Engineer: The target is the ribonuclease VapC from an Armatimonadota bacterium: MSQNEFILDSYAMLVFLQKEPGYGRVEALLKRAMSGEVKLHISAINMAEVQYYVIRRGRDAAKILAALEALPFRVESADSYIPAAVELKAKYGIPLPDCFAAAVAQDLKCPLVTGDREFRKLGEAVTVEWLR

The starting binder is a nanobody: QVQLQESGGGLVQAGGSLRLSCAASGTLPSNSVMGWYRQAPGKEREFVAAIARRGSALYADSVKGRFTISRDNAKNTVYLQMNSLKPEDTAVYYCAVWRLDLSTFTIEDYWGQGTQVTVSS

A model of the two together, with the target as the first chain:
């Protein structure tokens, strides 16, 4: 398991953006990614959830969306993960966006950083780093 | 501190084109965004376009398809190619550089002085 690559889901990003408990870990990962020390990944599906949150908040959404796009993420295309995400949905019954995050984590063999309790249902199928 | 120097504004007839340029002094962080806002008389400043260092661009709906933003990272310079200009594009155009400050969770931004674009019918 590489300690230099991490998968974030929308929960992790929203915790960071809202300064919720656990945000400090996400902040640290983002800073290390800015310096090239780690690689951060997010599914395009989970990025869409973050963008939806920003758009719904209204004021100056375009400025904030542009700043998010400038962050050092590898945005993983949804298309190649559809089969894996569907299998995870069928087996574990977690929400489909969570299945995409899990599929990326499985493929890349990297920890998924989240506090979303739905991921407990996956057991050992995905290594999770919990934000609490 | 970042200083921004805009150029390229002026008077143009409807349907015409202009190209704005803005050079930033100093070193820009890798998560910096360069972009353009505009302010017409009696209106609030509004977003026009933005571009990240890696080339991802975002446009306001009112300019999409007519305006193209581009960036020369070696020169810390952003460009706005404005085609098919309309009288409602008349405004002072402001260059801006901003980023999400990861420690404070706020947008840190810097603004140019503005350049007038006037589109006559």
């Amino acid at each position: 398991m590489s300690q230099n690559e991490f998968i974030l889901d929308s929960y992790a990003m929203l915790v960071f953006l809202q300064k919720e408990p656990g945000y400090g870990r996400v902040e640290a990962l983002l800073k290390r990614a800015m310096s090239g020390e780690v690689k951060l990944h997010i599914s395009a599906i989970n990025m869409a959830e973050v963008q939806y949150y920003v758009i719904r908040r209204g004021r100056d959404a375009a400025k904030i969306l542009a700043a998010l796009e400038a962050l050092p993420f590898r945005v993983e295309s949804a298309d190649s993960y559809i089969p894996a995400a569907v299998e995870l949905k069928a087996k574990y019954g977690i929400p489909l966006p969570d299945c995409f995050a899990a599929a990326v984590a499985q493929d890349l063999k990297c920890p998924l950083v989240t506090g979303d309790r739905e991921f407990r249902k996956l057991g050992e199928a995905v290594t999770v780093e919990w934000l609490r | 501190q970042v200083q921004l120097q805009e150029s390229g504004g002026g008077l143009v007839q409807a349907g015409g084109s202009l190209r704005l340029s803005c050079a930033a002094s100093g070193t820009l962080p890798s998560n910096s965004v360069m972009g353009w806002y505009r302010q017409a008389p009696g209106k609030e400043r509004e977003f026009v376009a933005a571009i990240a260092r890696r080339g991802s661009a975002l446009y306001a709906d009112s300019v999409k398809g007519r305006f193209t933003i581009s960036r020369d990272n070696a020169k810390n310079t952003v460009y706005l190619q404005m085609n098919s200009l309309k009288p409602e594009d008349t405004a002072v155009y402001y260059c801006a550089v901003w980023r999400l400050d990861l420690s404070t969770f706020t947008i840190e931004d810097y603004w140019g002085q503005g350049t007038q674009v006037t589109v006559s019918s």

Where does it sit?

Analyst: On a mostly helical surface, where target F16, L17, L30 and M34 offer hydrophobic packing and K31, D60, K63 and E69 offer charges. Numbering is sequential along each chain, with no antibody scheme. Every structure and binding effect here is computed, not measured in a laboratory.

Engineer: The starting design is our reference. In the binder, S30 grazes target M34 and A70, and L58 rests on target A62. What does S30Y+L58M do?

Analyst: Predicted affinity falls. Y30 packs against target M34, and M58 against A62, L65 and A66, so the contacts don't explain the drop.

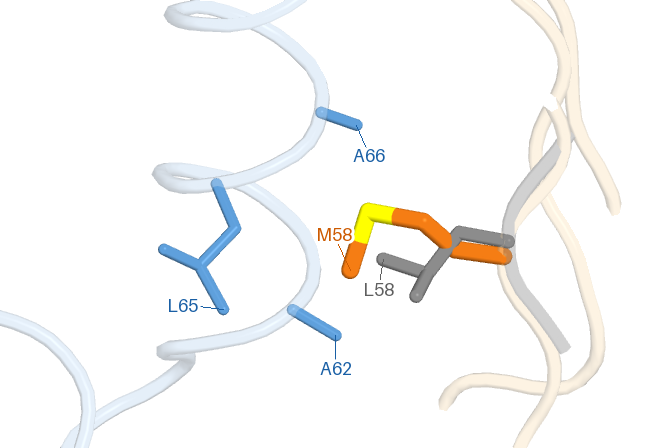
L58M beside target A62, L65 and A66, with the old side chain gray, the new one orange and target residues blue. Throughout, dashed lines are the polar contacts of just the one model drawn; a bond that most other predictions lack is treated as absent in the text.

Engineer: Binder S56 hydrogen-bonds to target E69. What about S56D+L58V?

Analyst: The model makes it less likely to bind. Both new residues merely brush E69. Aspartate may repel that glutamate, and valine may be too short to reach target A62.

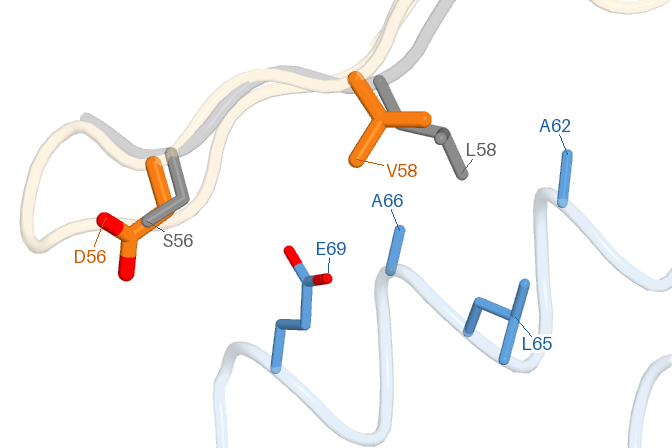
S56D+L58V near target A62, L65, A66 and E69.

Engineer: L58Q+L100T replaces leucines lying against target A62 and F16, respectively.

Analyst: That is a large predicted loss, with no reliable pose to inspect. Making two hydrophobic contacts polar at once may be the cause.

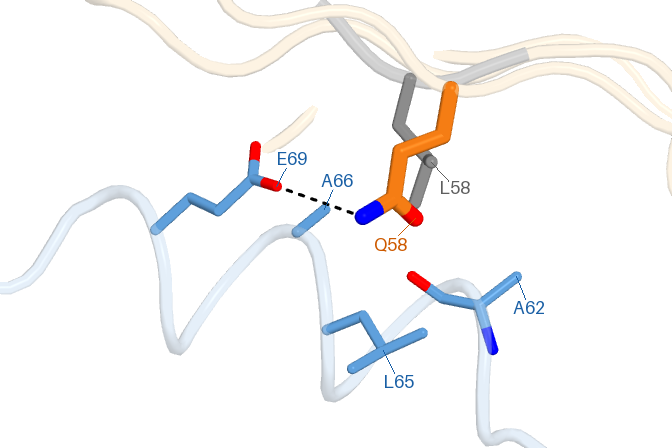
L58Q with target A62, L65, A66 and E69.

Engineer: And A52T+L58R? In CDR2, A52 touches target A70, while L58 still meets A62.

Analyst: A predicted gain, so this candidate becomes the reference. T52 packs against target E69 and A70, while R58 lies along L65 and forms a salt bridge with E69. Pairing that charge plausibly helps, though either mutation could contribute.

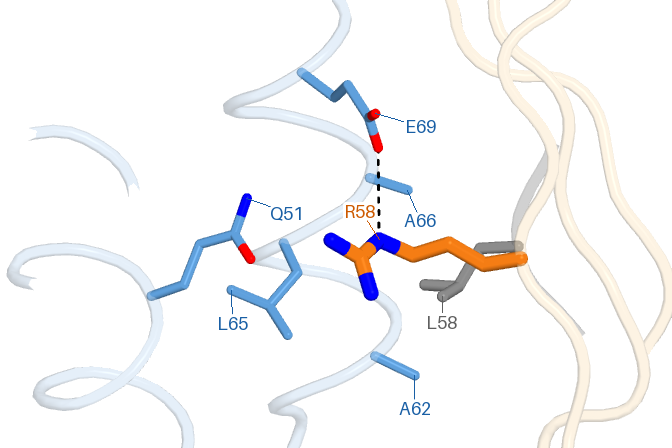
L58R among target Q51, A62, L65, A66 and E69.

Engineer: What if S56Q alone replaces the serine bonded to target E69?

Analyst: It is predicted to be tolerated, without benefit, so the reference stays. Q56 hardly reaches E69, suggesting that the hydrogen bond is dispensable here.

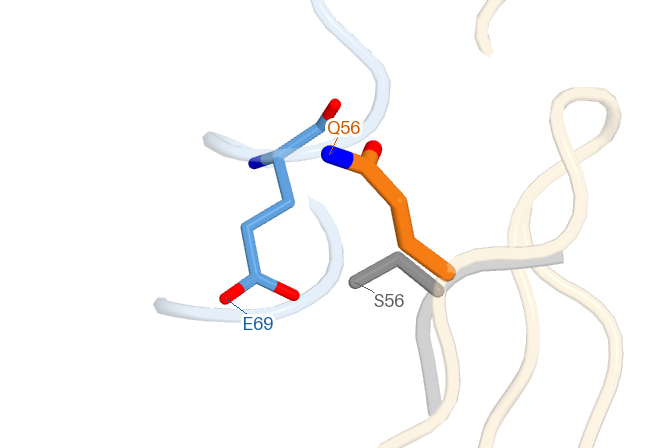
S56Q next to target E69.

Engineer: S30A+S56M changes that serine and the one skimming target M34 and A70.

Analyst: Predicted affinity holds about level. A30 stays peripheral, M56 finds no lasting partner, and binder R58 now also packs against target E69, perhaps compensating.

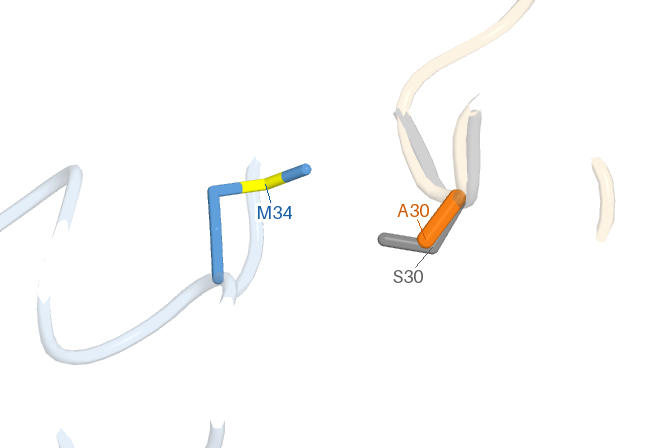
S30A near target M34.

Engineer: W98, in CDR3, packs against target K63 and hydrogen-bonds to its backbone. What about T52A+W98F, which also trims the threonine on E69 and A70?

Analyst: Predicted affinity falls sharply. F98 touches target K63 and A66 but lacks tryptophan's ring NH for that bond. A52 keeps only A70, while binder N31 loses A70 and S56 its bond to E69. The cost may be shared.

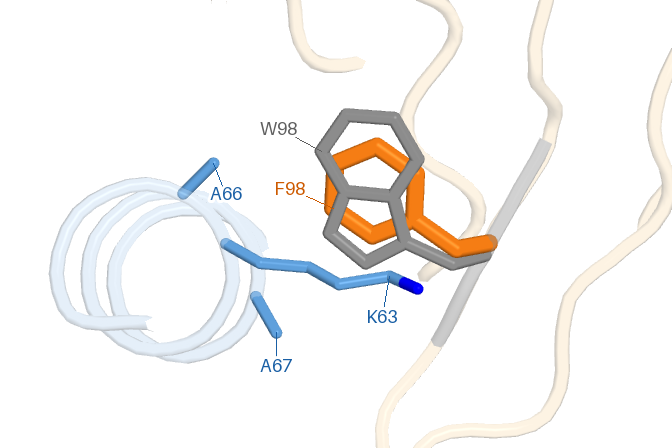
W98F with target K63, A66 and A67.

Engineer: R54 hydrogen-bonds to the target backbone at E69 and L71. How does R54K+W98Y fare?

Analyst: It is far less likely to bind, by the model. K54 only skims target E69, L71 and F73, and Y98 packs against K63 and A66 without the backbone bond. Both tryptophan replacements lose that bond, making it a suspect.

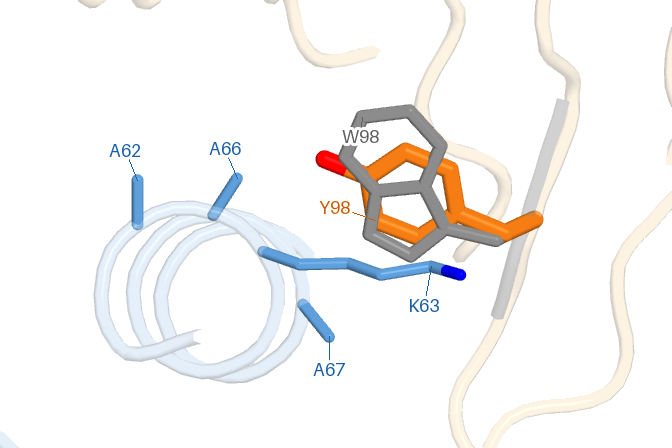
W98Y with target A62, K63, A66 and A67.

Engineer: L102 nestles against target F16, L30 and K31. What happens with S30N+L102I?

Analyst: No clear predicted change. I102 keeps those partners and adds target E27, while N30 just grazes A70. A similarly sized aliphatic residue seems to serve equally well.

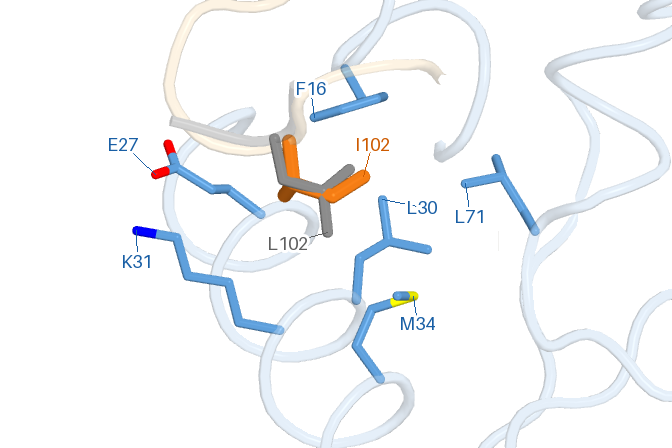
L102I among target F16, E27, L30, K31 and M34.

Engineer: T52F+S103F alters the threonine on target E69 and A70 and a serine hydrogen-bonded to target K31.

Analyst: It is predicted to be severely damaging, and the binder has no dependable placement. A ring at 52 may crowd the helix, and phenylalanine at 103 cannot keep the hydrogen bond.

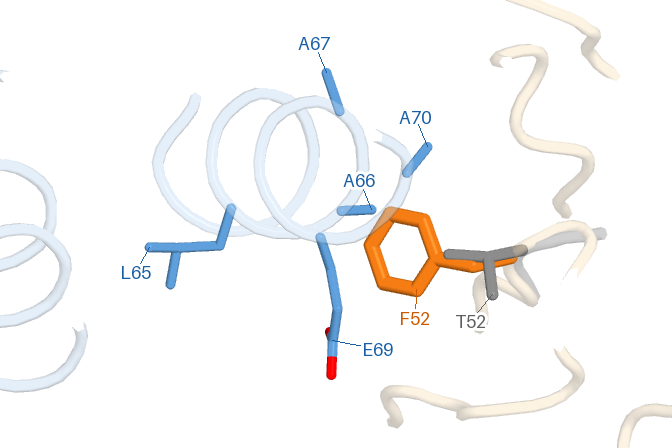
T52F laid onto the reference pose, beside target A66, E69 and A70.

Engineer: In this reference, L100 touches target L71. What about L100W+S103N, again changing K31's partner?

Analyst: Predicted binding is essentially unchanged. W100 reaches target F16, L17 and A67, N103 preserves the bond to K31, and binder I107 picks up target I64. There seems to be room for a larger hydrophobic group at 100.

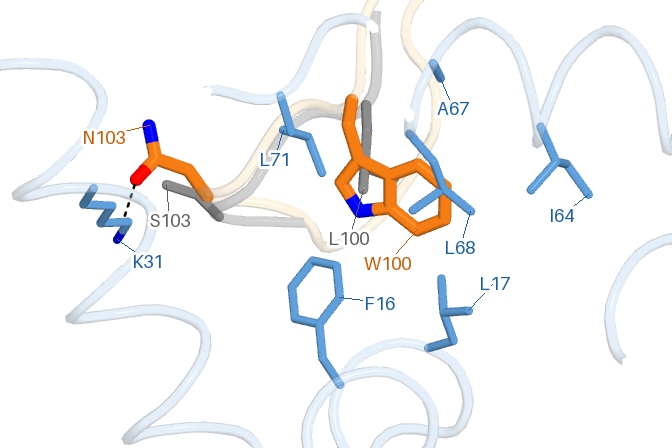
L100W+S103N with target F16, L17, K31, I64 and A67.

Engineer: And L102E alone, replacing the leucine against target F16, L30 and K31?

Analyst: It is predicted to impair binding. E102 touches target K31 and M34, but leaves F16 and L30 and forms no salt bridge. This spot appears to prefer hydrophobic packing despite the nearby lysine.

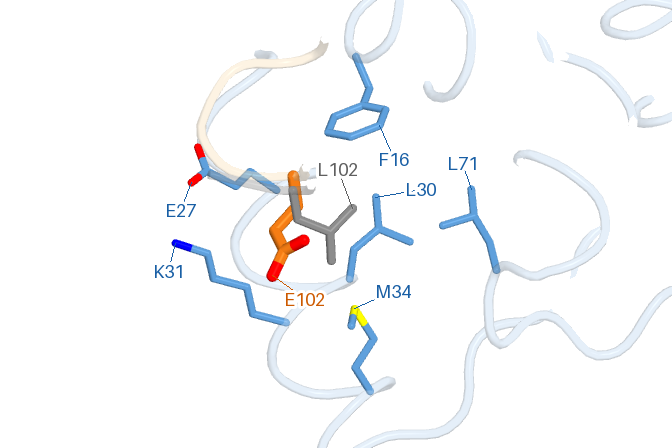
L102E among target F16, L30, K31 and M34.

Engineer: R58D+S103A changes the residues paired with target E69 and K31.

Analyst: A steep predicted loss. D58 makes no persistent contact, and A103 only brushes target E27. Both polar links vanish and E69 probably repels the aspartate, but the effects can't be separated.

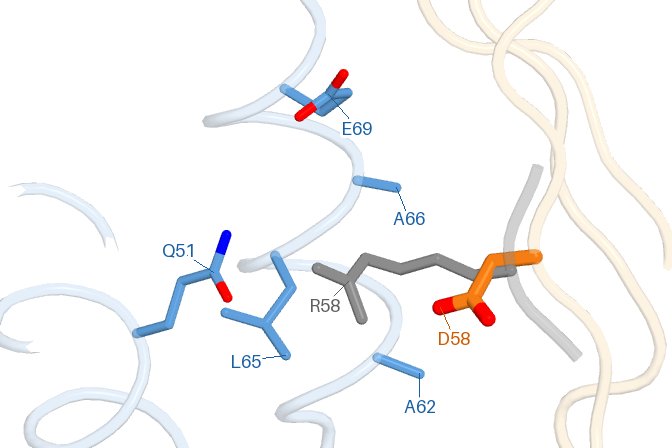
R58D near target L65, A66 and E69.

Engineer: In CDR1, N31 packs against target M34 and A70, which S30 only grazes. What does S30R+N31L do?

Analyst: Predicted affinity drops a long way. R30 hydrogen-bonds to the backbone of target M34, L31 packs against M34 and P72, and binder L102 also gains M34. Losing A70 may matter, but the contacts give no clear explanation.

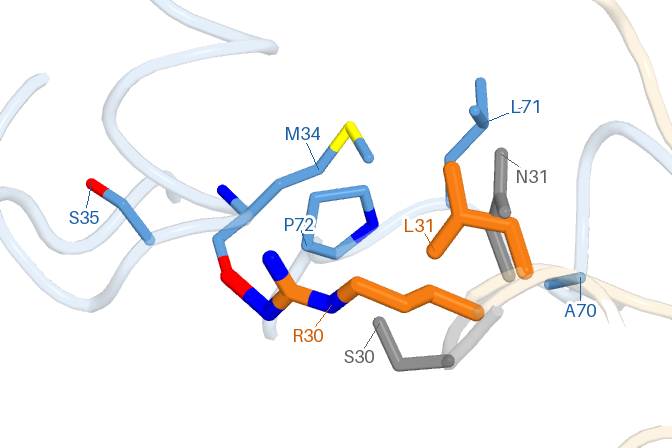
S30R+N31L with target M34, S35, A70 and P72.

Engineer: R54G removes the side chain bonded to the target backbone at E69 and L71.

Analyst: The model rates it about as likely to bind, although G54 has no stable contact. Those bonds seem expendable, which points further toward W98Y as the trouble in R54K+W98Y.

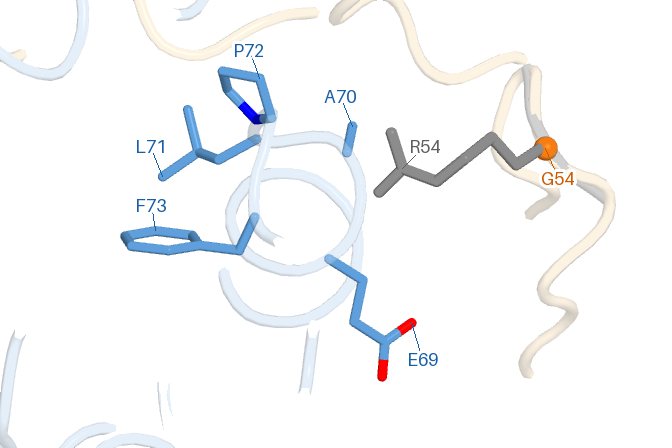
R54G near target E69, L71 and F73.

Engineer: N31I+L102W changes the asparagine on target M34 and A70 and the leucine on F16, L30 and K31.

Analyst: It is predicted to impair binding badly. I31 keeps only M34. W102 touches target F16, K31 and M34 but not L30, and binder S103 loses its bond to K31. The bulky ring may displace the loop, though both N31 replacements also give up A70.

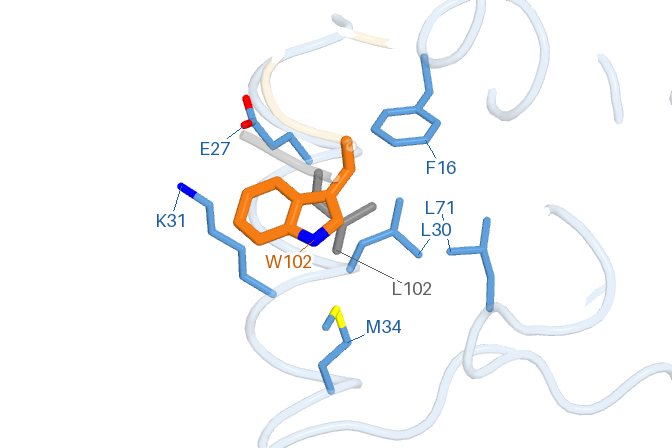
L102W among target F16, L30, K31 and M34.

Engineer: F105, in CDR3, lies against target F16, K19 and Y23. What about F105G?

Analyst: It is predicted to be advantageous, and becomes the reference. G105 only grazes target F16 and L17, so added contact isn't the explanation. Perhaps removing the ring relieves crowding or lets the loop settle.

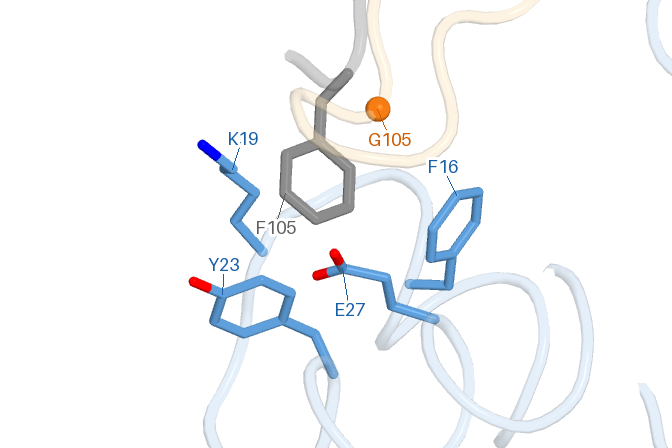
F105G with target F16, K19, Y23 and E27.

Engineer: L100 now packs against target F16, L17 and L71, while G105 is barely engaged. And L100I+G105P?

Analyst: Predicted affinity rises, and both mutations are kept. I100 contacts target F16, A67, L68 and L71, P105 meets F16, L17 and K19, and binder S103 adds a hydrogen bond to E27. Proline may stiffen the loop while isoleucine fills the hydrophobic patch, but neither is isolated.

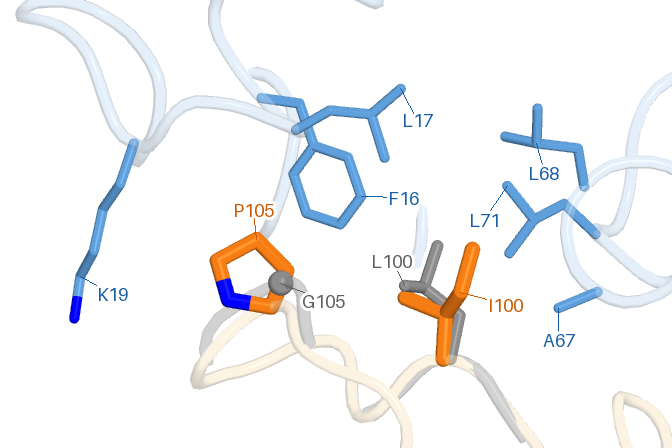
L100I+G105P among target F16, L17, K19, A67, L68 and L71.

Engineer: Which design comes out best overall?

Analyst: That candidate, A52T+L58R+L100I+F105P relative to the start. It is modelled as far more likely to bind, with a confident interface: QVQLQESGGGLVQAGGSLRLSCAASGTLPSNSVMGWYRQAPGKEREFVAAITRRGSARYADSVKGRFTISRDNAKNTVYLQMNSLKPEDTAVYYCAVWRIDLSTPTIEDYWGQGTQVTVSS

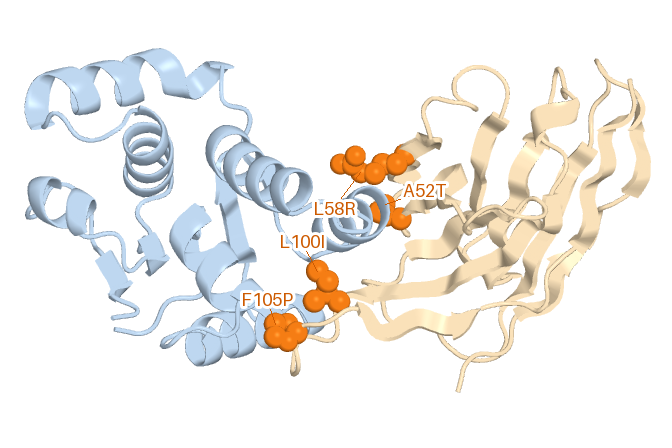
The whole final complex, with the target pale blue, the binder pale orange and side chains differing from the start as orange spheres.

Engineer: So what does this target want from a binder?

Analyst: The predictions favor hydrophobic residues at binder 100 and 102 on the target surface around F16, L30 and L71, with leucine or isoleucine at 102. They prefer compact proline or glycine to phenylalanine at 105, and a hydrogen-bonding residue at 103 for target K31. Around target E69 they favor T52 with R58, and at K63 they favor keeping W98. Binder N31 seems worth retaining, while Y37, F47 and D109 hold target D60, A62 and K63 but are never varied.

Binder 30, 54 and 56 accept some changes without predicted benefit. The predictions discourage glutamate at 102 and, on evidence from paired mutations only, acids facing target E69, large rings at 52, 102 or 103, and hydrophobic replacements at 31.